Designing a minibinder against a bacterial VapC ribonuclease

The target is the bacterial ribonuclease VapC.

Target sequence: MFLIDTDVLSALRRRDRNLEIARWLAGQRTTDLYLSVVSVGEIERGIAGVKCRDPGFAERLEEWLDALLRIYGDRVLTVDLSVARRWGRLSDEIGHKGADLVIATTALEHGLTVVTRNTRHFAAAGLPVLDPSAPASPSAPATPPAPTSPSASGSPSTRAFPPTS

Starting binder, the first reference: MTKEEIRDKFLEKFYLEDEKNADNFILLIQVFYELKEEFSDSASEEEVKNFLKEKEDKYKATDKEKKVIKEVVEFYAKELNQ

The predicted pose of the binder on its target:
């Protein structure tokens, strides 16, 4: 079961068309896919940041986010008390705090694999990580592999969502 | 005609060829997954009609979304039946 990072969702909307990510998503049971409320907040911040420069694009992003929330429903995981407490302890242990650590902690508490192109951001937290943009066997079992190689993070588009880290 | 072959045609038609579907792609993937779960070998016209109505209601689809959901459902039924 998987927690989808914001950067994977953003990549699907980029002009460079991430077919490997789209193919990976189309091969999954969608009921095995989860989001974090932190990713919703990051998407909202991205929409707010583009609203003045490109209000038409901001409106399309709002519609996209509304659809995402309708589809995922209760599969958008909150930061409950147990996640918050674990996040506090991990922040001290690794000397790092930020949105990506809250997402990582959510995945740890729920026993989920993080799906992201930014595998190094999550590897330090000691959880399973999957880069869906790496070319993998189309019929490989759905076990969480170790990261095979870092995909180069593309430059985020100026109208795209921020990376989760 | 395998589910993987239909998936690849779906991605070509609805992800690669149609830039307007980028905003709806998460919805289209969800509908495509549910089509694969509902229909294995064939789909009758009545089954397709009922599925389409059910998903439009389930997702509270906007008028724009209803059009693209219909396109995906009709695509899948055509590929499944032939």
């Amino acid at each position: 079961m998987f927690l989808i990072d914001t950067d994977v969702l953003s990549a699907l909307r980029r002009r460079d068309r991430n077919l490997e990510i789209a193919r990976w998503l189309a091969g999954q049971r969608t009921t095995d896919l989860y989001l974090s409320v932190v990713s919703v907040g990051e998407i909202e911040r991205g929409i707010a940041g583009v609203k003045c420069r490109d209000p038409g694009f901001a409106e399309r992003l709002e519609e996209w986010l509304d659809a995402l929330l309708r589809i995922y429903g209760d599969r958008v995981l909150t930061v409950d008390l147990s996640v918050a407490r674990r996040w506090g302890r991990l922040s001290d242990e690794i000397g790092h705090k930020g949105a990506d650590l809250v997402i990582a902690t959510t995945a740890l508490e729920h026993g989920l694999t993080v799906v992201t192109r930014n595998t190094r951001h999550f590897a330090a937290a000691g959880l399973p990580v999957l880069d869906p943009s790496a070319p993998a066997s189309p019929s490989a079992p759905a076990t969480p592999p170790a990261p095979t190689s870092p995909s180069a993070s593309g430059s985020p588009s100026t109208r795209a969502f921020p990376p989760t880290s | 005609m395998t589910k993987e072959e239909i998936r690849d045609k779906f991605l070509e038609k609805f992800y690669l060829e149609d830039e307007k579907n980028a905003d709806n792609f998460i919805l289209l993937i969800q509908v495509f997954y549910e089509l694969k779960e509902e229909f294995s070998d064939s789909a009758s016209e009545e089954e397709v009609k009922n599925f389409l109505k059910e998903k439009e209601d389930k997702y509270k689809a906007t008028d724009k979304e209803k059009k693209v959901i219909k396109e995906v459902v009709e695509f899948y039924a055509k590929e499944l039946n032939q």

All structures and all gains or losses in binding below are computed predictions, with no measurement to confirm them.

1. What happens with tyrosine in place of Arg7 and lysine in place of Tyr59? In the binder's first helix, Arg7 lies against target Ala26 and the like-charged Arg23; in its third, Tyr59 touches target Ile71 and hydrogen-bonds through its backbone to Arg70. The mutant is predicted to bind far worse. Tyr7 adds hydrogen bonds to the target backbone at Arg23 and Gly27, but Lys59 only grazes Arg70. Trading a packed ring for a positive charge near an arginine is a plausible cost, though neither change is tested alone.

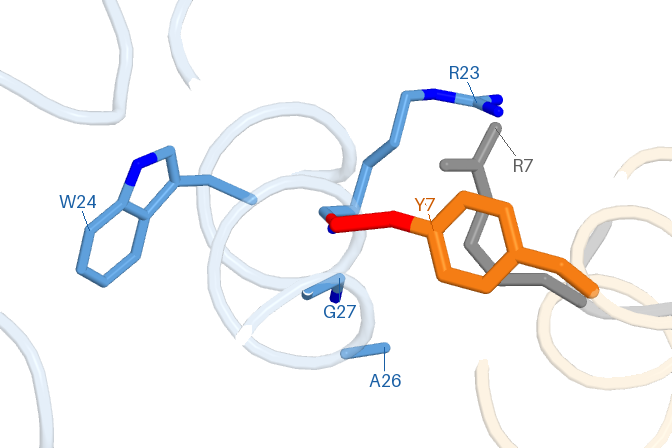
Tyrosine (orange) in place of binder Arg7 (gray), with target Arg23, Trp24, Ala26 and Gly27 in blue. Throughout, dashed lines are the polar contacts of just the one model drawn; some don't hold up in repeat predictions, and the text doesn't count them.

2. Binder Leu16 touches target Leu19 and bonds through its backbone to Arg17, while Glu65, in the fourth helix, forms a salt bridge with target Arg70. What follows from isoleucine in place of Leu16 and alanine in place of Glu65? Predicted binding is about the same, and the reference stays. Ile16 keeps only the Leu19 contact, and Ala65 loses the salt bridge, which therefore seems dispensable.

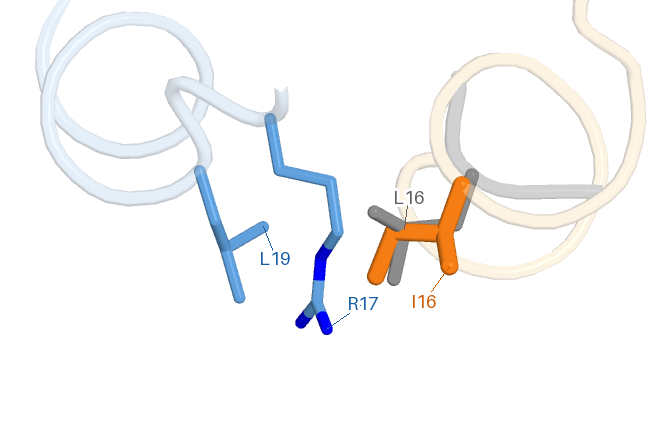
Isoleucine in place of binder Leu16, with target Arg17 and Leu19.

3. How does the binder fare with glutamate in place of Leu11 and valine in place of Asp23? Leu11 nestles among target Leu19, Ala22 and Arg23, and Asp23, in the second helix, pairs with target Arg13 and Arg60. The predicted effect is strongly negative. The binder can no longer be placed reliably, so there are no new contacts to read. A charge in a largely nonpolar patch is a likely cause, although the lost salt bridges could contribute.

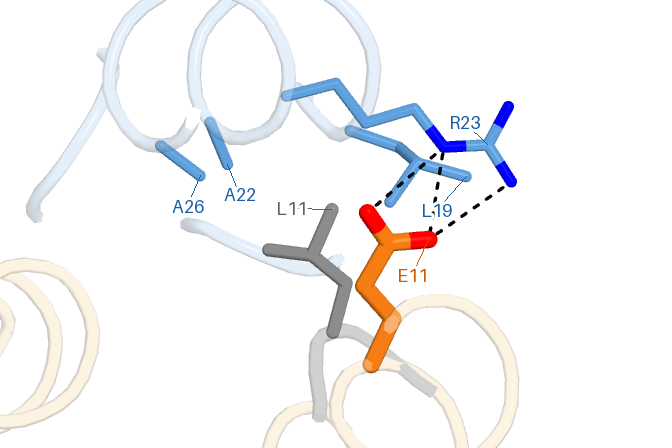
Glutamate in place of binder Leu11, with target Leu19, Ala22, Arg23 and Ala26.

4. What about asparagine in place of both Asp23 and Lys64, which form salt bridges with target Arg13 and Arg60, and with target Glu63, respectively? The prediction hardly moves, and neither change is kept. Asn23 hydrogen-bonds to target Arg13 and the Arg60 backbone and rests against Trp64, while Asn64 has no lasting partner. Neither charge appears essential, perhaps because neutral contacts compensate at position 23.

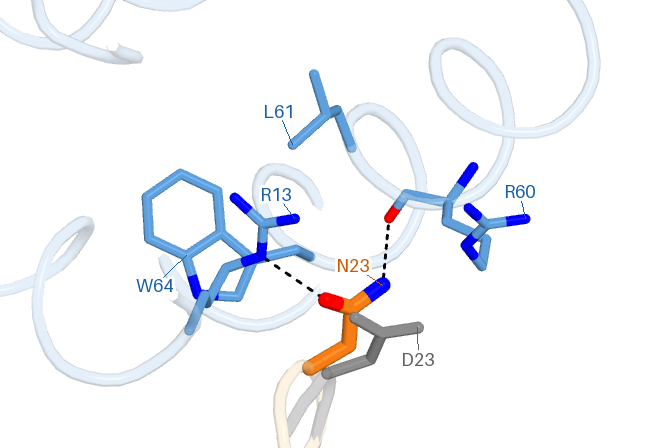
Asparagine in place of binder Asp23, with target Arg13, Arg60, Leu61 and Trp64.

5. Binder Tyr15 lies among target Leu12, Arg17, Asn18, Leu19 and Ala22, with hydrogen bonds to Arg17 and Asn18, and binder Lys36 bonds to the backbone of target Ala26. What is the effect of alanine in place of Tyr15 and arginine in place of Lys36? This mutant comes out behind in the prediction. Ala15 holds none of the ring's contacts, whereas Arg36 keeps the backbone bond. Lost packing is a tempting explanation, but the arginine cannot be cleared.

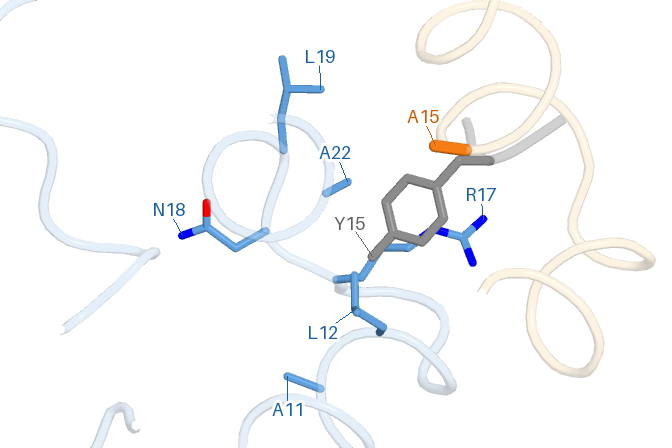
Alanine in place of binder Tyr15, with target Leu12, Arg17, Asn18, Leu19 and Ala22.

6. What comes of glutamine in place of Leu11 and isoleucine in place of Lys36? The leucine contacts target Leu19, Ala22 and Arg23, and the lysine bonds to target Ala26. Binding is predicted to be far worse, and no dependable bound arrangement emerges. Both mutants with a polar residue at binder position 11 behave this way, suggesting that the site needs a hydrophobic side chain, though each carries a second change.

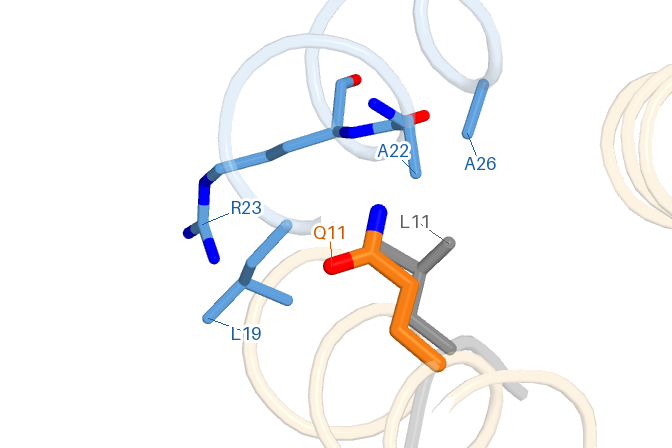
Glutamine in place of binder Leu11, with target Leu19, Ala22, Arg23 and Ala26.

7. Binder Tyr15 offers both packing and hydrogen bonds around target Asn18, and Lys36 reaches target Ala26. How does phenylalanine in place of Tyr15 do alongside arginine in place of Lys36? The predicted effect is negative. Phe15 preserves the packing without the hydrogen bonds, and Arg36 now only brushes Ala26. Lost polar contacts at either position could be responsible.

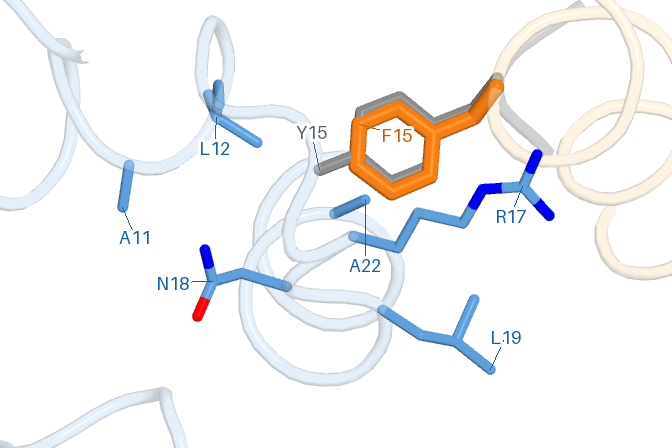
Phenylalanine in place of binder Tyr15, with target Leu12, Arg17, Asn18, Leu19 and Ala22.

8. What if phenylalanine in place of Tyr15 comes with proline in place of binder Ala22, a second-helix residue that scarcely reaches target Arg13? The mutant is level with the reference in the prediction and is not adopted. Phe15 still sits against target Leu12, Leu19 and Ala22, and Pro22 just skims target Arg15. Unless proline hides a loss, the tyrosine hydroxyl is expendable, which points to Arg36 as a cost in mutants 5 and 7.

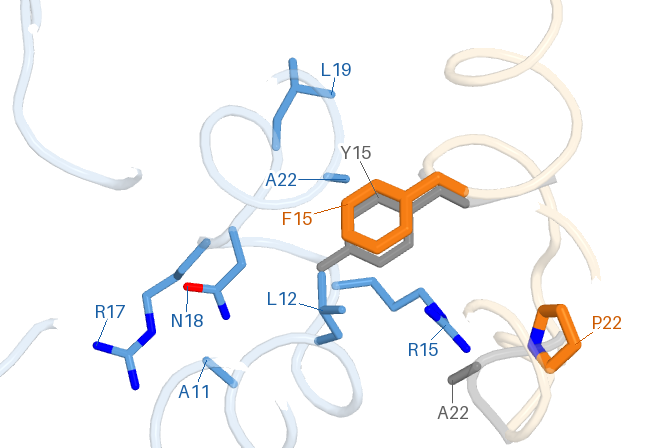
Phenylalanine in place of binder Tyr15 and proline in place of binder Ala22, with target Leu12, Arg15, Asn18 and Leu19.

9. Binder Ala22 makes little contact, and its neighbor Asp23 pairs with target Arg13 and Arg60. What results from phenylalanine in place of Ala22 and threonine in place of Asp23? The mutant is predicted to bind better and becomes the reference. Phe22 settles among target Arg13, Phe57, Arg60, Leu61 and Trp64, while Thr23 lies against Arg60, Glu63 and Trp64. The ring probably fills an aromatic, hydrophobic pocket that alanine and proline are too small to reach, though threonine may share the credit.

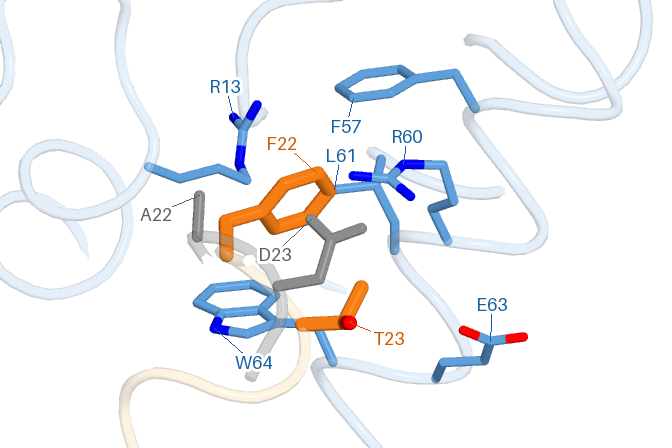
Phenylalanine in place of binder Ala22 and threonine in place of Asp23, with target Arg13, Phe57, Arg60, Leu61, Glu63 and Trp64.

10. How does the binder respond to glutamate in place of Asp8 and methionine in place of Tyr33? Asp8 forms a salt bridge with target Arg23, and Tyr33, in the second helix, lies along target Gly27, Gln28 and Arg29. This mutant comes out far ahead in the prediction, and both changes enter the reference. Glu8 keeps the bridge and adds packing against Arg23, while Met33 meets target Leu25, Ala26 and Gln28. Binder Ile26, Phe32 and Glu37 also gain contacts. Glutamate's reach and methionine's flexible, nonpolar chain may let the helices seat more closely, but their contributions cannot be separated.

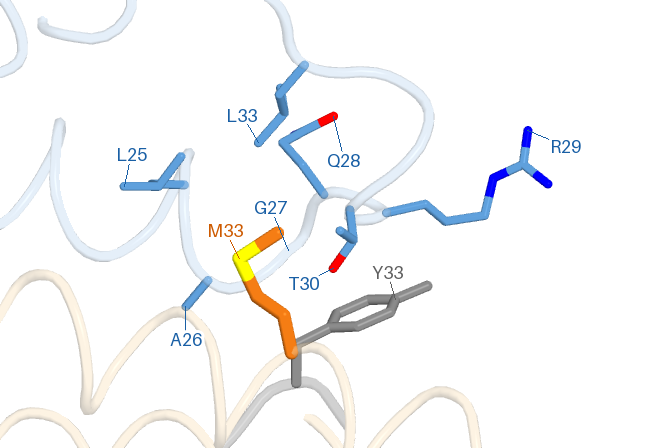
Methionine in place of binder Tyr33, with target Leu25 through Thr30 and Leu33.

11. Binder Arg7 touches target Arg23 and Ala26, and binder Ile29 covers target Ala22, Leu25 and Ala26. What happens with tryptophan in place of Arg7 and asparagine in place of Ile29? The predicted effect is large and negative. Trp7 retains only Ala26, Asn29 hardly reaches Leu25 or Ala26, and binder Leu11 loses target Leu19. A polar amide likely suits this nonpolar patch poorly, although a bulky ring at position 7 may also hurt.

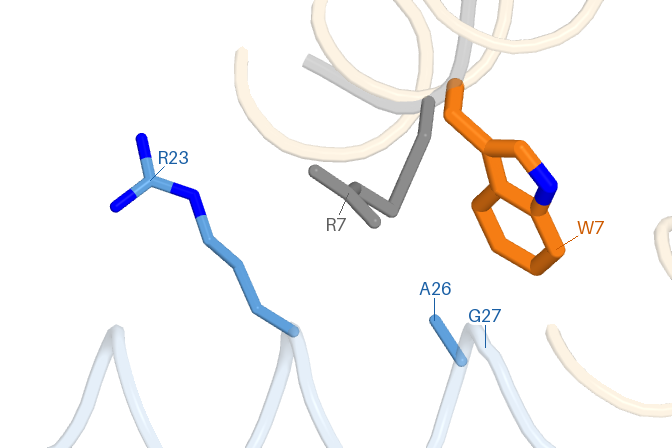
Tryptophan in place of binder Arg7, with target Arg23, Ala26 and Gly27.

12. Does it matter if the binder has lysine in place of Arg7, beside target Arg23 and Ala26, and arginine in place of Lys60, a loop residue just grazing target Arg70? Predicted binding is essentially unchanged, so the reference stands. Lys7 keeps Ala26 and leaves Arg23, and binder Arg60 leans against Arg70. At both sites, packing and repulsion between like charges may roughly cancel.

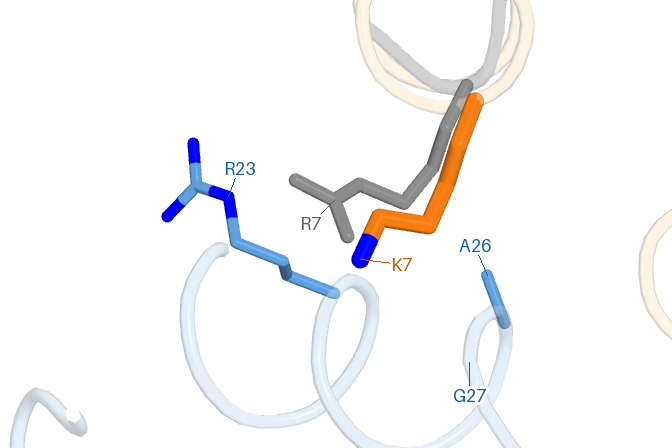
Lysine in place of binder Arg7, with target Arg23, Ala26 and Gly27.

13. What if lysine in place of Arg7 is paired with proline in place of Ile26, which contacts target Trp64, Leu68 and Ile71 from the second helix? The prediction is about even, and the pair is not kept. Lys7 again touches only target Ala26, while Pro26 holds Trp64 and Leu68 but loses Ile71. Proline often disrupts helices, so its tolerance here may reflect a position near the helix's start and the packing it preserves.

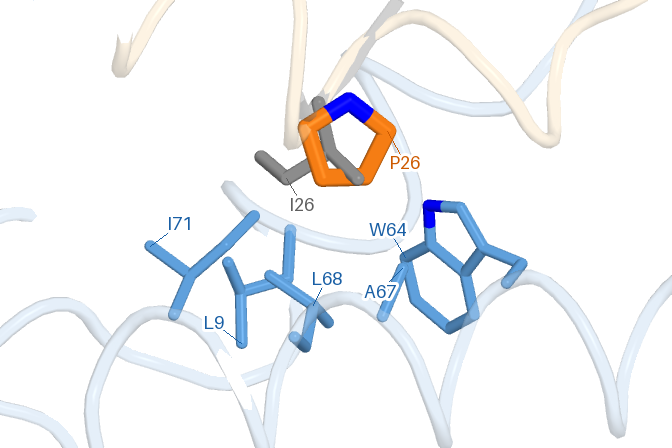
Proline in place of binder Ile26, with target Leu9, Trp64, Ala67, Leu68 and Ile71.

14. Binder Asp18, in a loop, bonds through its backbone to target Arg15, and binder Glu37 hydrogen-bonds to the backbone of target Thr30. What follows from tyrosine in place of Asp18 and arginine in place of Glu37? The mutant is predicted to bind worse. Tyr18 keeps its backbone bond, but Arg37 loses Thr30 and only brushes target Thr31. That lost bond, or a more positive binder facing an arginine-rich surface, may explain the decline.

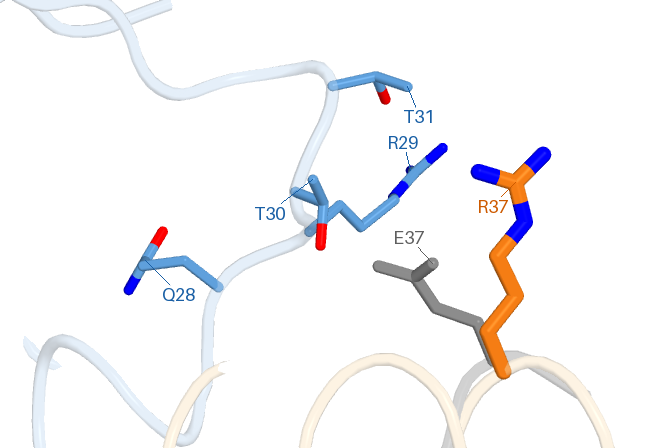
Arginine in place of binder Glu37, with target Gln28, Arg29, Thr30 and Thr31.

15. What is the effect of valine in place of Arg7, which meets target Arg23 and Ala26, and serine in place of Asp18, whose backbone bonds to target Arg15? The predicted effect is neutral, leaving the reference as it is. Val7 makes only glancing contact with Ala26, and Ser18 has no stable partner. Neither original side chain seems to contribute much.

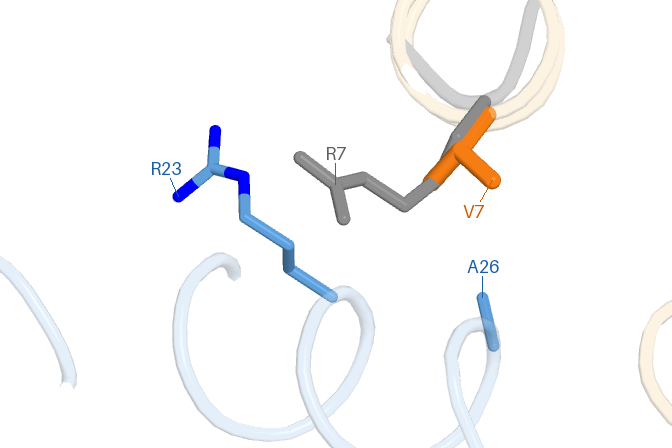
Valine in place of binder Arg7, with target Arg23 and Ala26.

16. Binder Leu16 touches target Leu19, and the loop residue Glu19 lies against target Arg15 and bonds to it through the backbone. How do asparagine in place of Leu16 and tyrosine in place of Glu19 fare? They come out about level in the prediction and are not carried forward. Both new residues make backbone hydrogen bonds to Arg15, while the old packing disappears. That packing may be minor, or offset by the added bond.

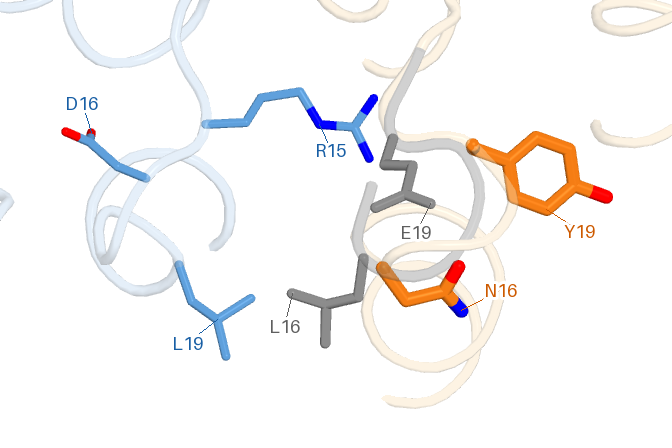
Asparagine in place of binder Leu16 and tyrosine in place of Glu19, with target Arg15, Asp16 and Leu19.

17. What comes of aspartate in place of Glu19, a partner of target Arg15, and arginine in place of Lys20, a loop residue with no lasting target contact? Binding is predicted to be much the same, and the reference holds. Neither new residue engages the target steadily, suggesting that this part of the loop adds little.

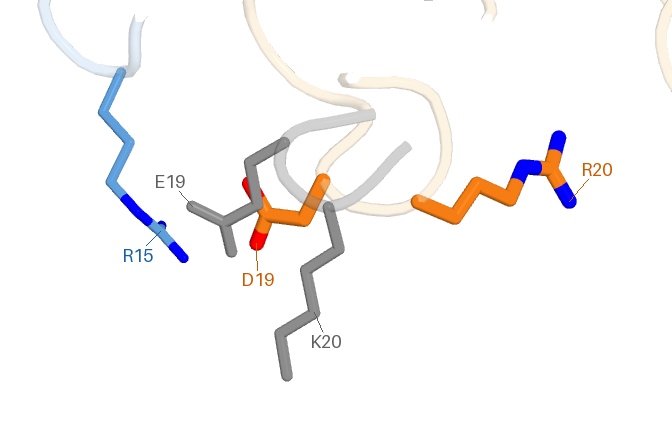
Aspartate in place of binder Glu19 and arginine in place of Lys20, with target Arg15.

18. Binder Glu17, at the end of the first helix, has no consistent target partner, while Glu19 meets target Arg15. What happens with lysine in place of Glu17 and aspartate in place of Glu19? The prediction shows no real difference, and neither change is kept. Lys17 remains unengaged and Asp19 retains the backbone bond to Arg15. The charge reversal is probably tolerated because it lies outside the contact surface.

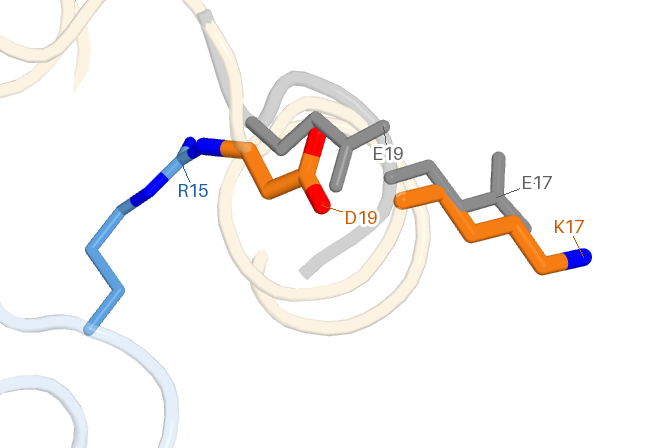
Lysine in place of binder Glu17 and aspartate in place of Glu19, with target Arg15.

The best design overall is mutant 10, which has glutamate in place of Asp8, phenylalanine in place of Ala22, threonine in place of Asp23 and methionine in place of Tyr33. It is predicted to bind far better than the starting binder, and its interface is modelled with confidence.

Final sequence: MTKEEIREKFLEKFYLEDEKNFTNFILLIQVFMELKEEFSDSASEEEVKNFLKEKEDKYKATDKEKKVIKEVVEFYAKELNQ

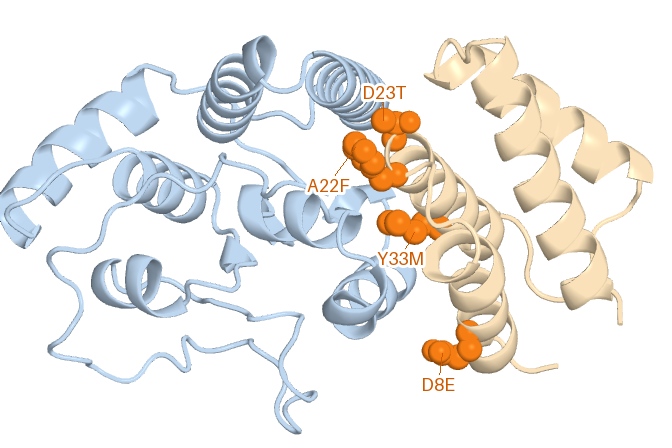
The final complex, with the target pale blue, the binder pale orange and the side chains that differ from the start as orange spheres.

The predictions favor a binder whose first two helices cover two nonpolar areas of this target. For the area around target Leu19, Ala22, Leu25 and Ala26, they favor hydrophobic side chains such as binder Leu11, Ile29 and Met33, with a ring at position 15 that apparently can do without its hydroxyl. For the area around target Phe57, Leu61 and Trp64, they favor an aromatic residue at binder position 22 beside a small neutral one at 23, with nonpolar packing from position 26. At the edges, the favored design has Glu8 paired with target Arg23, Lys36 and Glu37 bonded to the target backbone, and Tyr59 against target Arg70 and Ile71. Because the changes come in pairs, these individual roles remain inferences.

Binder positions 16 to 20, 64 and 65 appear tolerant, and position 7 accepts lysine or valine. The predictions argue most strongly against polar residues at 11 or 29. They also suggest caution with large rings at 7, alanine at 15, replacement of Lys36, and positive charges at 37 or 59.